Side-chain substitutions in a minibinder against a bacterial DsrE family protein

The starting design was a helical minibinder of 70 residues, set with its first and third helices against a bacterial DsrE family protein. All structures and binding effects described here come from computation, and none should be taken as an experimental finding.

Target sequence: MNKLVILWTDRDKVSAENMIFMYGLNSKLKGWWDEVTLIIWGASTELTANDETIQKSVKKMIDNGVHIKACKACAENLNAVEKLESIGVEVFYIGQTLTEYLKDKDVTVLTF

Starting binder sequence: SGGSSEEEEAMMAENMKFMRKFYKKNLADKYSEEELDEMLDEAEEEAKEMSGDEFVAAFFEALIEAKKKK

Here is the predicted structure of the unmutated complex.
């Protein structure tokens, strides 16, 4: 039951595509983790809502079994809930869920 | 314009900036900035022989291990 949670907050597209997404997708595909979850929080919300290349990358990760979730409060502030849901992101008030991940000994949380 | 080696060096330098940033976000409560810089300098030397995918995998593995050790 080895689970990875990537808390993605950085606005930089290059770091997202070349590091964060690359590892999240490849580690899932290679079976290094039983579950991989990417959480879109803060500035990465705006990047995802507005950049089509990022949206395509996010859809690809979802299609390959990476769970992608977003903070609803952030998305509401940007009027982006519908956009994120349309690309397949699960959008909800995620604070309690993140807290549970942070306290769970079977979950590794990395922040970017 | 002698090929792309200057562009490759610039991309690696950019990737190392992100790696240093993200090490701090994850490990600053456990390691001093000087300790982190030493860890990252060693990783940069090892990265010279890696493909981009190998580098990213090695970076994440080292980060996960460092979180576990302290």
């Amino acid at each position: 039951m080895n689970k990875l949670v990537i808390l993605w907050t950085d606005r930089d597209k290059v770091s997202a595509e070349n590091m964060i997404f690359m590892y999240g997708l490849n580690s899932k595909l290679k079976g290094w983790w039983d579950e991989v979850t990417l959480i879109i929080w803060g500035a990465s919300t705006e990047l995802t809502a507005n950049d089509e290349t990022i949206q395509k990358s996010v859809k690809k990760m979802i299609d390959n079994g990476v769970h992608i979730k977003a903070c609803k409060a952030c998305a509401e502030n940007l009027n982006a809930v519908e956009k994120l849901e349309s690309i397949g992101v699960e959008v909800f008030y995620i604070g309690q869920t993140l807290t549970e991940y942070l306290k769970d000994k079977d979950v590794t949380v990395l922040t970017f | 314009s002698g090929g792309s080696s200057e562009e490759e060096e610039a991309m690696m330098a950019e990737n190392m900036k992100f790696m240093r940033k993200f090490y701090k976000k994850n490990l600053a409560d456990k390691y001093s900035e000087e300790e982190l810089d030493e860890m990252l300098d060693e990783a940069e030397e090892e990265a010279k022989e890696m493909s981009g995918d190998e580098f990213v995998a090695a970076f994440f593995e080292a980060l996960i291990e460092a979180k576990k050790k302290k």

On the binder's first helix, Phe18 lay against target Asp12, Val14, Ser15 and Met19, and Phe22 against target Asp10, Ser15 and Phe112. Binder Lys21 formed a salt bridge with Asp10, while binder Lys25 and Asn26 hydrogen bonded to target Thr9 and the backbone of Thr111, respectively.

On the third helix, Val56, Phe59, Phe60, Leu63 and Ile64 covered a hydrophobic surface that included target Met19, Met22, Tyr23, Trp33, Leu110 and Phe112. Binder Lys67 hydrogen bonded to the backbone of target Val109. Each step was made on the best design so far, called the working design, and compared with it.

The first step, D53E, left predicted binding essentially unchanged. On the third helix, Asp53 had rested against target Met22. The longer glutamate kept that contact and added a hydrogen bond to target Asn26 and a salt bridge with target Lys30. Such polar pairs may gain little over contact with water, and the aspartate was retained.

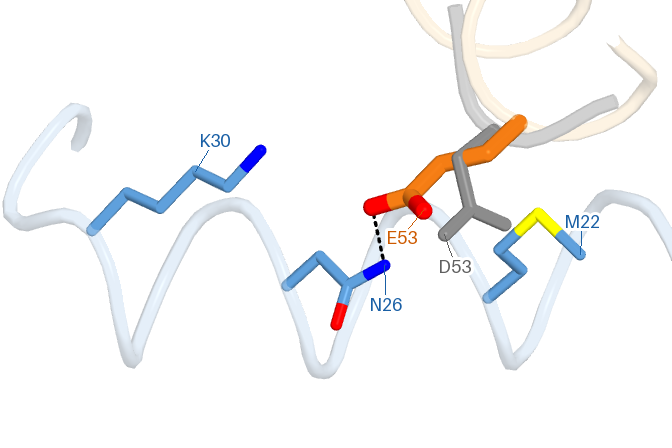
D53E beside target Met22, Asn26 and Lys30, with the old side chain in gray, the new one in orange and target residues in blue. Here and below, any dashes link polar atoms that lie close in one sampled model; only those that persist from model to model count as bonds in the text.

F22L with I64L was predicted to bind worse. Binder Phe22 had reached target Phe112, and Ile64 had met target Trp33, Thr108 and Leu110. The variant could not be placed reliably on the target, so its contacts offered no explanation. Both positions stayed hydrophobic, which suggested that shape mattered at one or both.

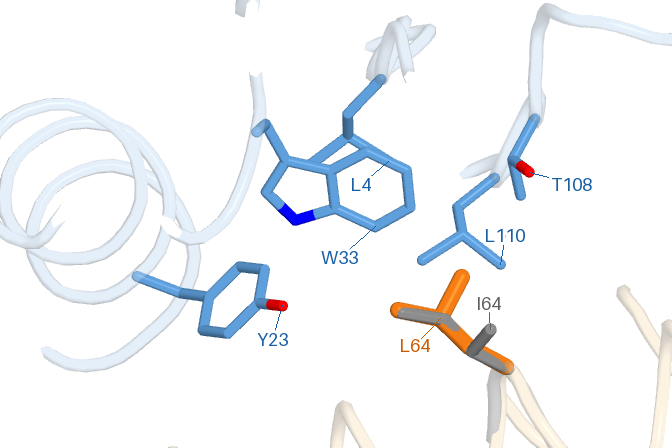
I64L with target Tyr23, Trp33, Thr108 and Leu110.

The predicted effect of L63F was strongly negative. Leu63, on the third helix, had fitted against target Leu110 and Phe112, and with phenylalanine there the model found no dependable binding arrangement. A larger, rigid ring probably could not occupy the space that suited a branched aliphatic side chain.

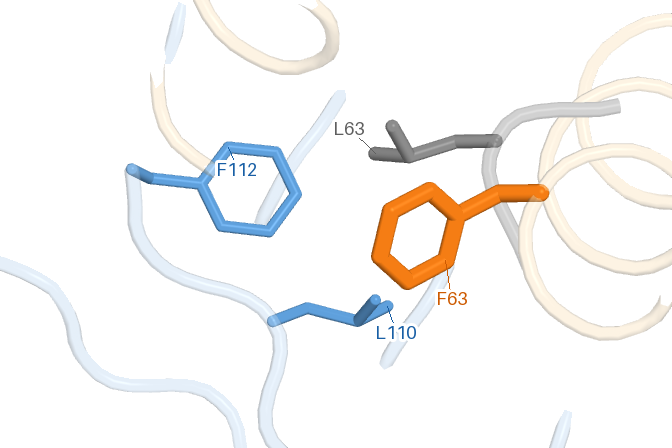
L63F with target Leu110 and Phe112.

Combining F59V with L63Y also greatly reduced predicted binding. Binder Phe59 had covered target Met19 and Phe112, next to the Leu63 contact, and the variant's position on the target was uncertain. Given the L63F result, the tyrosine ring may have been enough to cause the loss, but the valine's share was unknown.

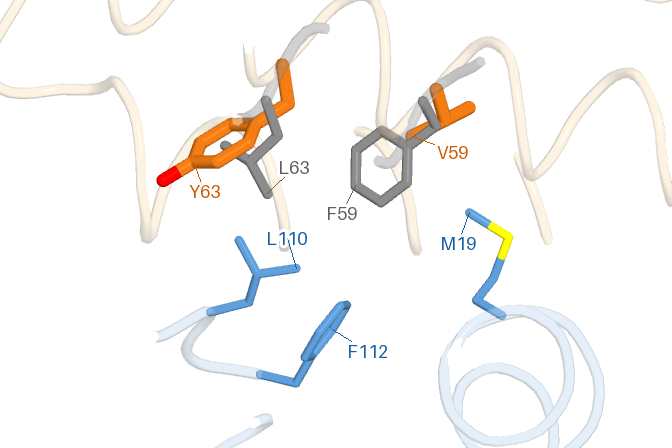
L63Y and F59V with target Met19, Leu110 and Phe112.

F18Y together with L63Y was predicted to be highly deleterious. The first substitution added a hydroxyl to the ring lying by target Asp12, Val14, Ser15 and Met19, while the second again replaced the leucine facing Leu110 and Phe112. No trustworthy complex emerged, and with L63Y present, little could be learned about Tyr18.

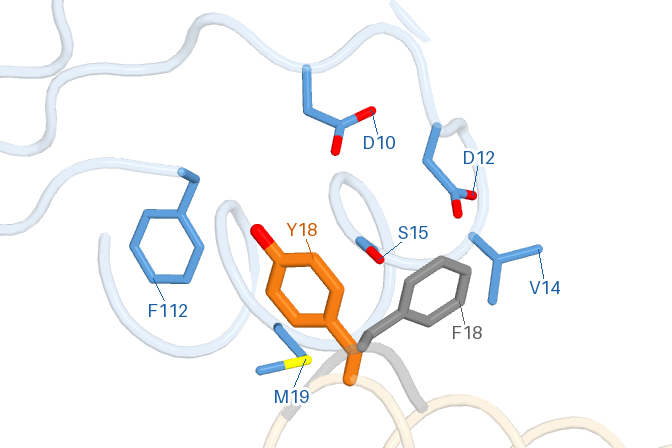
F18Y with target Asp10, Asp12, Val14, Ser15, Met19 and Phe112.

The pair G52I and D53S was predicted to be about neutral. Binder position 52 made no lasting target contact as glycine or isoleucine, and Ser53 only grazed the target Met22 that aspartate had rested on. Together with D53E, this suggested that little depended on this end of the third helix. The working design stayed the same.

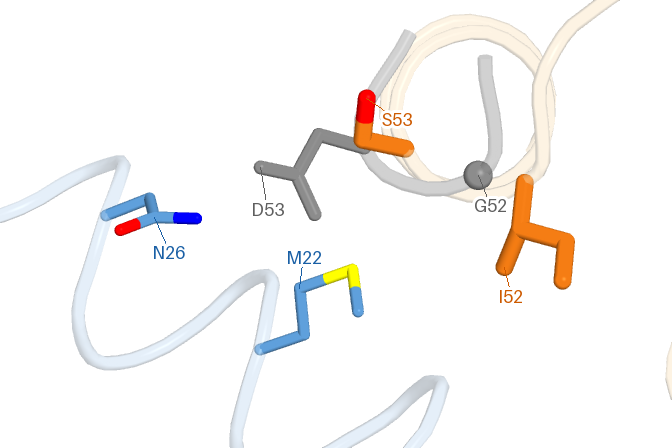
D53S and G52I with target Met22 and Asn26.

With F59V and L63N, the design was predicted to bind far worse, and its placement was again unreliable. Valine shortened the side chain that had met target Met19 and Phe112. Asparagine is near leucine in size but would bring a polar amide to target Leu110 and Phe112, plausibly a poor match, although the two effects could not be separated.

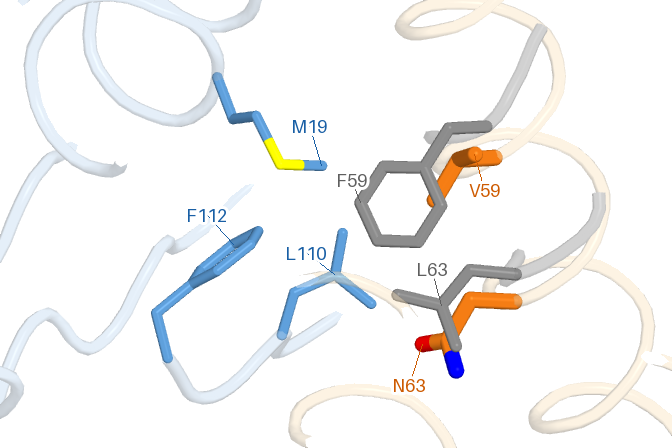
L63N and F59V with target Met19, Leu110 and Phe112.

A57N with F59M improved predicted binding, and both substitutions entered the working design. Binder Asn57 lay against target Trp32, as alanine had, whereas Met59 gave up the phenylalanine's steady contacts with target Met19 and Phe112. Binder Ile64 gained target Tyr23, while Lys25 drew back from Phe112 and Lys67 from Leu110. The helix may have settled differently, but the contacts did not clearly explain the gain or assign it to either substitution.

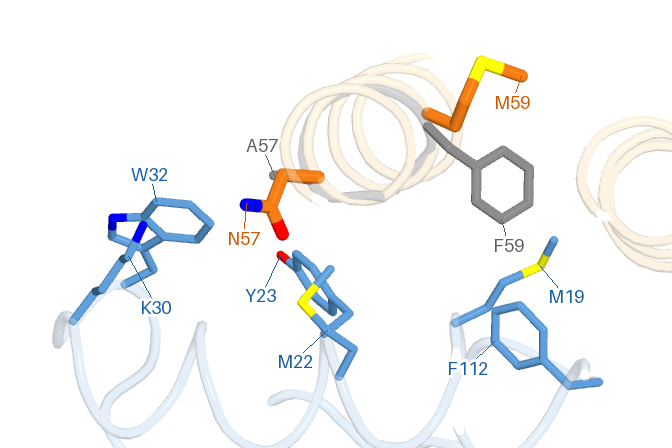
A57N and F59M with target Met19, Met22, Tyr23, Lys30, Trp32 and Phe112.

For F18I with K21R, the predicted effect was negative. Binder Ile18 kept target Ser15 and Met19 but lost Asp12, and Arg21 extended the salt bridge from target Asp10 to Asp12 as well. Binder Lys25 regained target Phe112, while Phe22 lost Asp10. The added charge pairing was not enough to make the combination favorable.

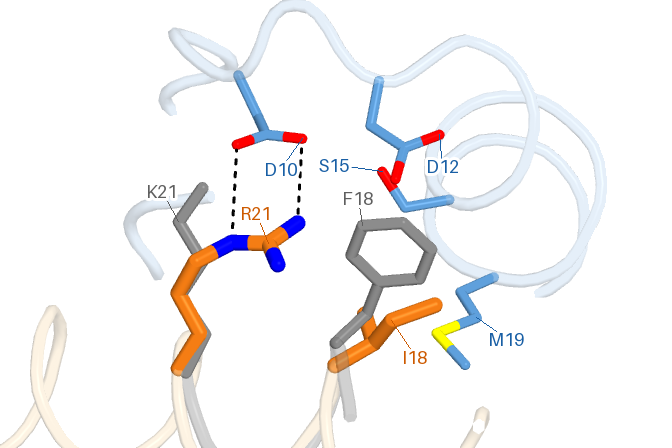
F18I and K21R with target Asp10, Asp12, Ser15 and Met19.

F18T alone reduced predicted binding. Where the binder's phenylalanine had spanned target Asp12, Ser15 and Met19, threonine reached only Met19. In this design, the small polar side chain apparently covered too little of the site, and its hydroxyl found no hydrogen bond on the target to compensate.

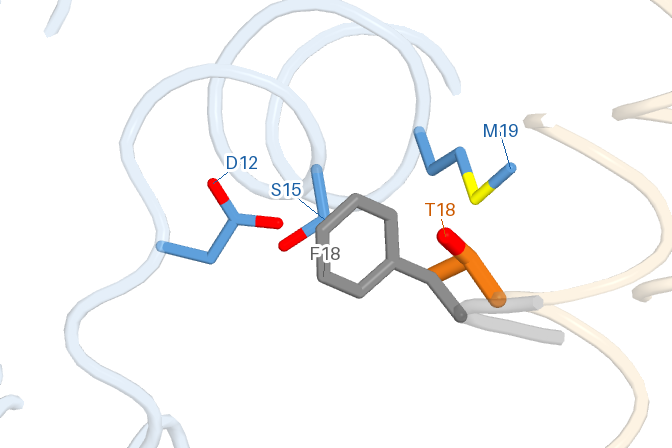
F18T with target Asp12, Ser15 and Met19.

F22A with A62K was predicted to be beneficial, and the pair was carried forward. Ala22 kept target Phe112 while releasing Asp10 and Ser15. Binder Phe18 then moved off target Asp12 and onto Asp10 and Ile20, and binder Met11 reached target Asn18. Removing one ring may have let the first helix reseat itself. Position 62 had no steady target contact before or after, but an indirect contribution from the lysine could not be excluded.

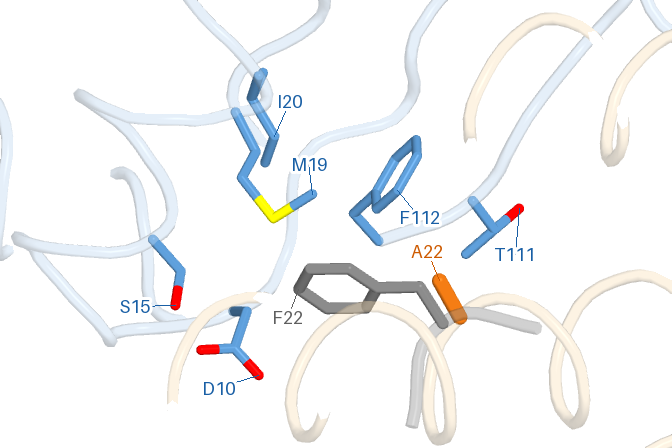
F22A with target Asp10, Ser15, Met19, Ile20, Thr111 and Phe112.

The variant carrying F60L and E61D was predicted to bind worse. Binder Phe60 had bridged target Met19, Tyr23, Leu110 and Phe112, whereas leucine held only Tyr23 and Phe112. Position 61 exchanged a glancing contact with target Trp32 for a hydrogen bond to Tyr23, and binder Met11 lost target Asn18. The smaller hydrophobic footprint at position 60 seemed the likelier cause.

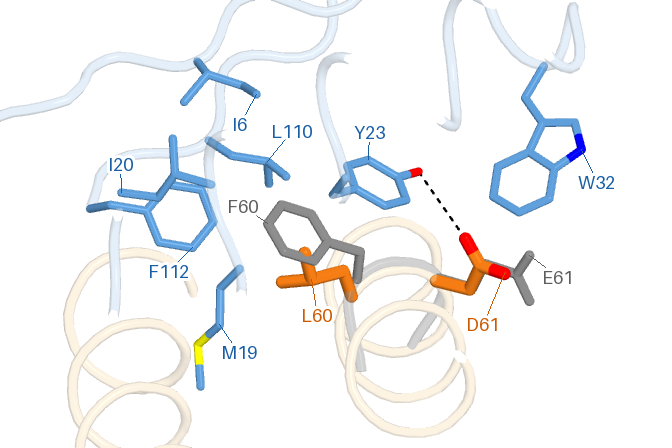
F60L and E61D with target Met19, Tyr23, Trp32, Leu110 and Phe112.

I64R had a large negative predicted effect. The binder's isoleucine had nestled among target Tyr23, Trp33 and Leu110, but arginine kept only Trp33, and distant binder Met11 lost target Val14. A long, charged side chain that found no salt bridge was probably ill suited to this nonpolar patch.

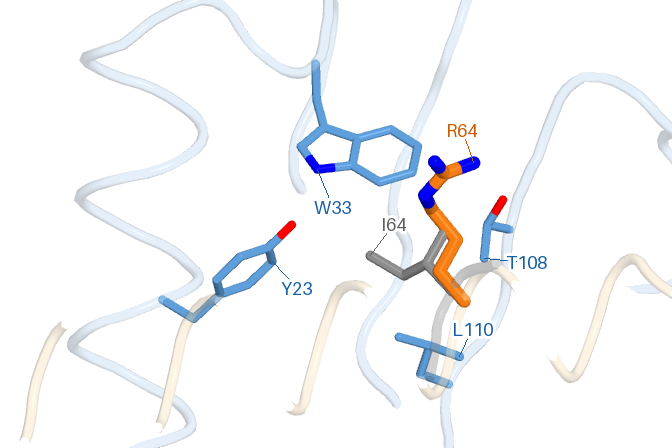
I64R with target Tyr23, Trp33, Thr108 and Leu110.

F18V greatly improved predicted binding and joined the working design. Valine kept target Asp10, Ser15 and Met19, gave up Ile20 and Phe112, and picked up Asp12, while binder Glu14 came against target Val14. A compact nonpolar side chain may have let the first helix lie more snugly. Similarly sized threonine had lowered predicted binding, but it is polar and was tried with Phe22 still present, so either difference could have mattered.

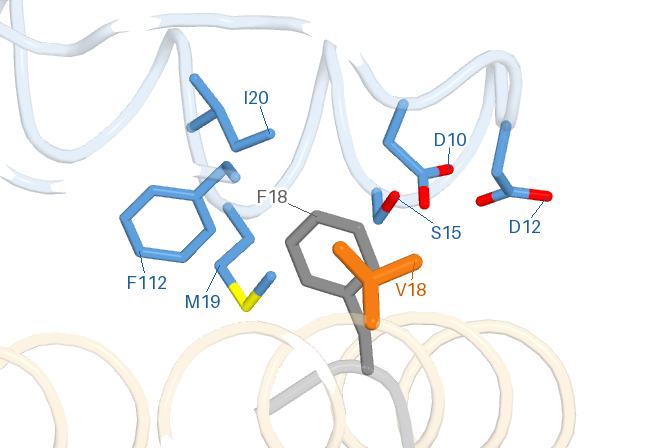
F18V with target Asp10, Asp12, Ser15, Met19, Ile20 and Phe112.

Predicted binding was reduced by K25Y with L63H. Binder Tyr25 settled against target Thr111, which the lysine had only brushed. His63, however, kept target Leu110 without Phe112, and binder Lys67 lost its hydrogen bond to the Val109 backbone. This fitted the earlier losses on replacing Leu63, though the tyrosine's part was not isolated.

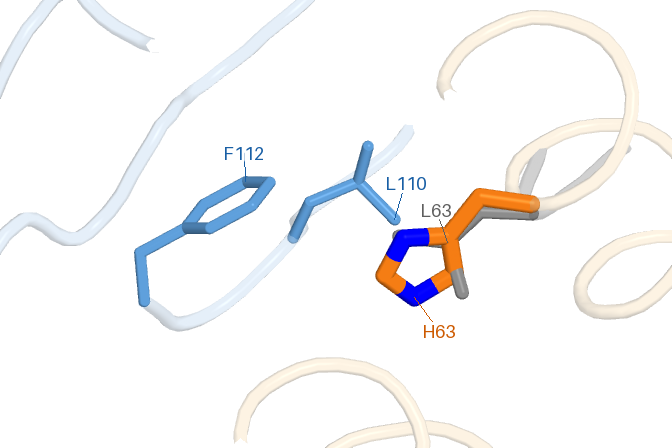
L63H with target Leu110 and Phe112.

V18A with K25L was predicted to be deleterious. Binder Ala18 retained only target Met19, losing Asp10, Asp12 and Ser15, and Leu25 made just a faint contact with target Thr111. Binder Leu63 also slipped off target Phe112. Since Lys25 had contributed little contact, the likelier reading was that alanine was too small to fill the valine's place.

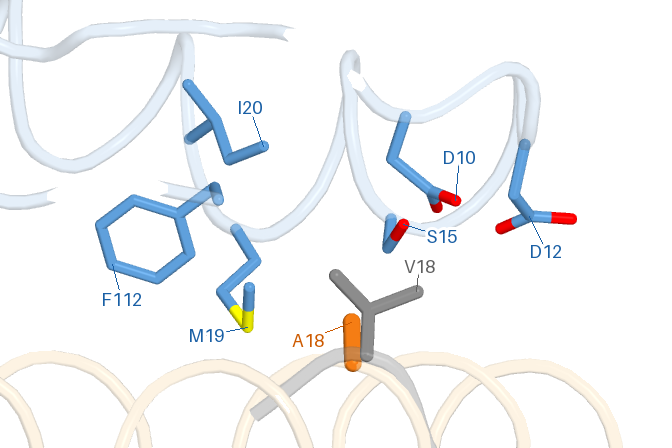
V18A with target Asp10, Asp12, Ser15, Met19, Ile20 and Phe112.

The combination of N15Y and N26V was predicted to bind much worse. Binder Tyr15 added target Asn18 to the existing Met19 contact, but binder Met11 lost target Val14 and Asn18, and Glu14 lost Val14. Binder Val26 still touched target Leu110 and Thr111, yet its side chain could not hydrogen bond to the Thr111 backbone. Either displacement by the ring or the missing bond could have been responsible.

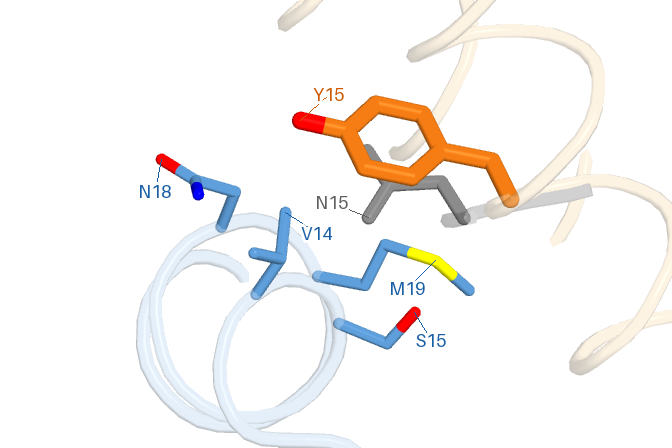
N15Y with target Val14, Ser15, Asn18 and Met19.

N15H with V18K sharply reduced predicted binding. Binder His15 kept the contact with target Met19, and Lys18 formed salt bridges with target Asp10 and Asp12 while still touching Ser15 and Met19. However, binder Lys21 lost its own bridge to Asp10, Met11 lost target Asn18, and Glu14 lost target Val14. The new lysine may have competed with Lys21, or either larger side chain may have unsettled the helix.

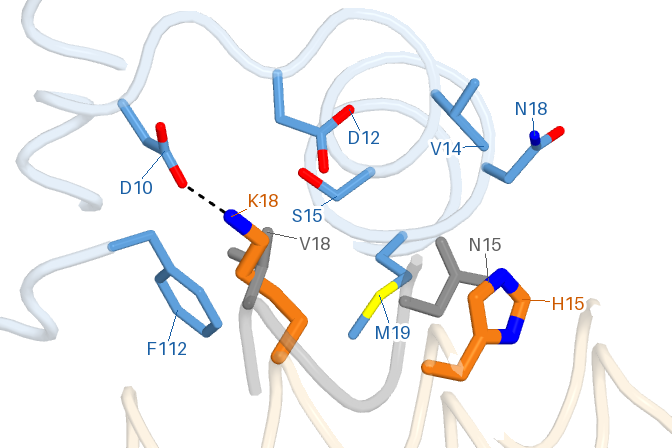
V18K and N15H with target Asp10, Asp12, Val14, Ser15, Asn18 and Met19.

The best design overall was the one reached with F18V, which also carried F22A, A57N, F59M and A62K. It was predicted to bind far better than the start, with a confidently modelled interface.

Final binder sequence: SGGSSEEEEAMMAENMKVMRKAYKKNLADKYSEEELDEMLDEAEEEAKEMSGDEFVNAMFEKLIEAKKKK

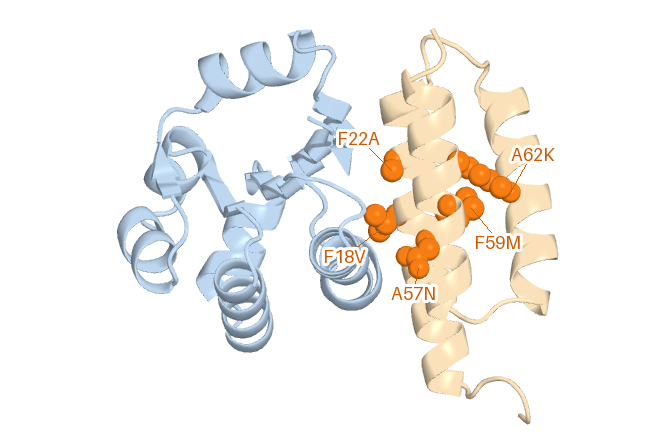
The whole final complex, with the target in pale blue, the binder in pale orange and the side chains that differ from the start as orange spheres.

Against this target, the predictions favored a hydrophobic third helix covering target Met19, Tyr23, Trp33, Leu110 and Phe112. That meant a broad aromatic side chain at binder position 60, leucine at 63 and isoleucine at 64. Every variant that replaced Leu63 with a ring or a polar group fared worse, as did arginine at 64. Positions 52 and 53 tolerated the changes tried, and position 59 did not need to be aromatic when accompanied by Asn57.

On the first helix, the predictions favored compact nonpolar side chains: valine at 18, against target Asp10, Asp12, Ser15 and Met19, and alanine at 22, against Phe112. The best design also kept a small Asn15, the salt bridge from Lys21 to target Asp10, and the hydrogen bonds from Asn26 and Lys67 to the target's strand backbone, although none was tested alone. The variants to avoid were those with a polar or very small residue at 18, or a ring at 15. Extra salt bridges never came with a predicted gain, and close nonpolar fit appeared to be the better guide.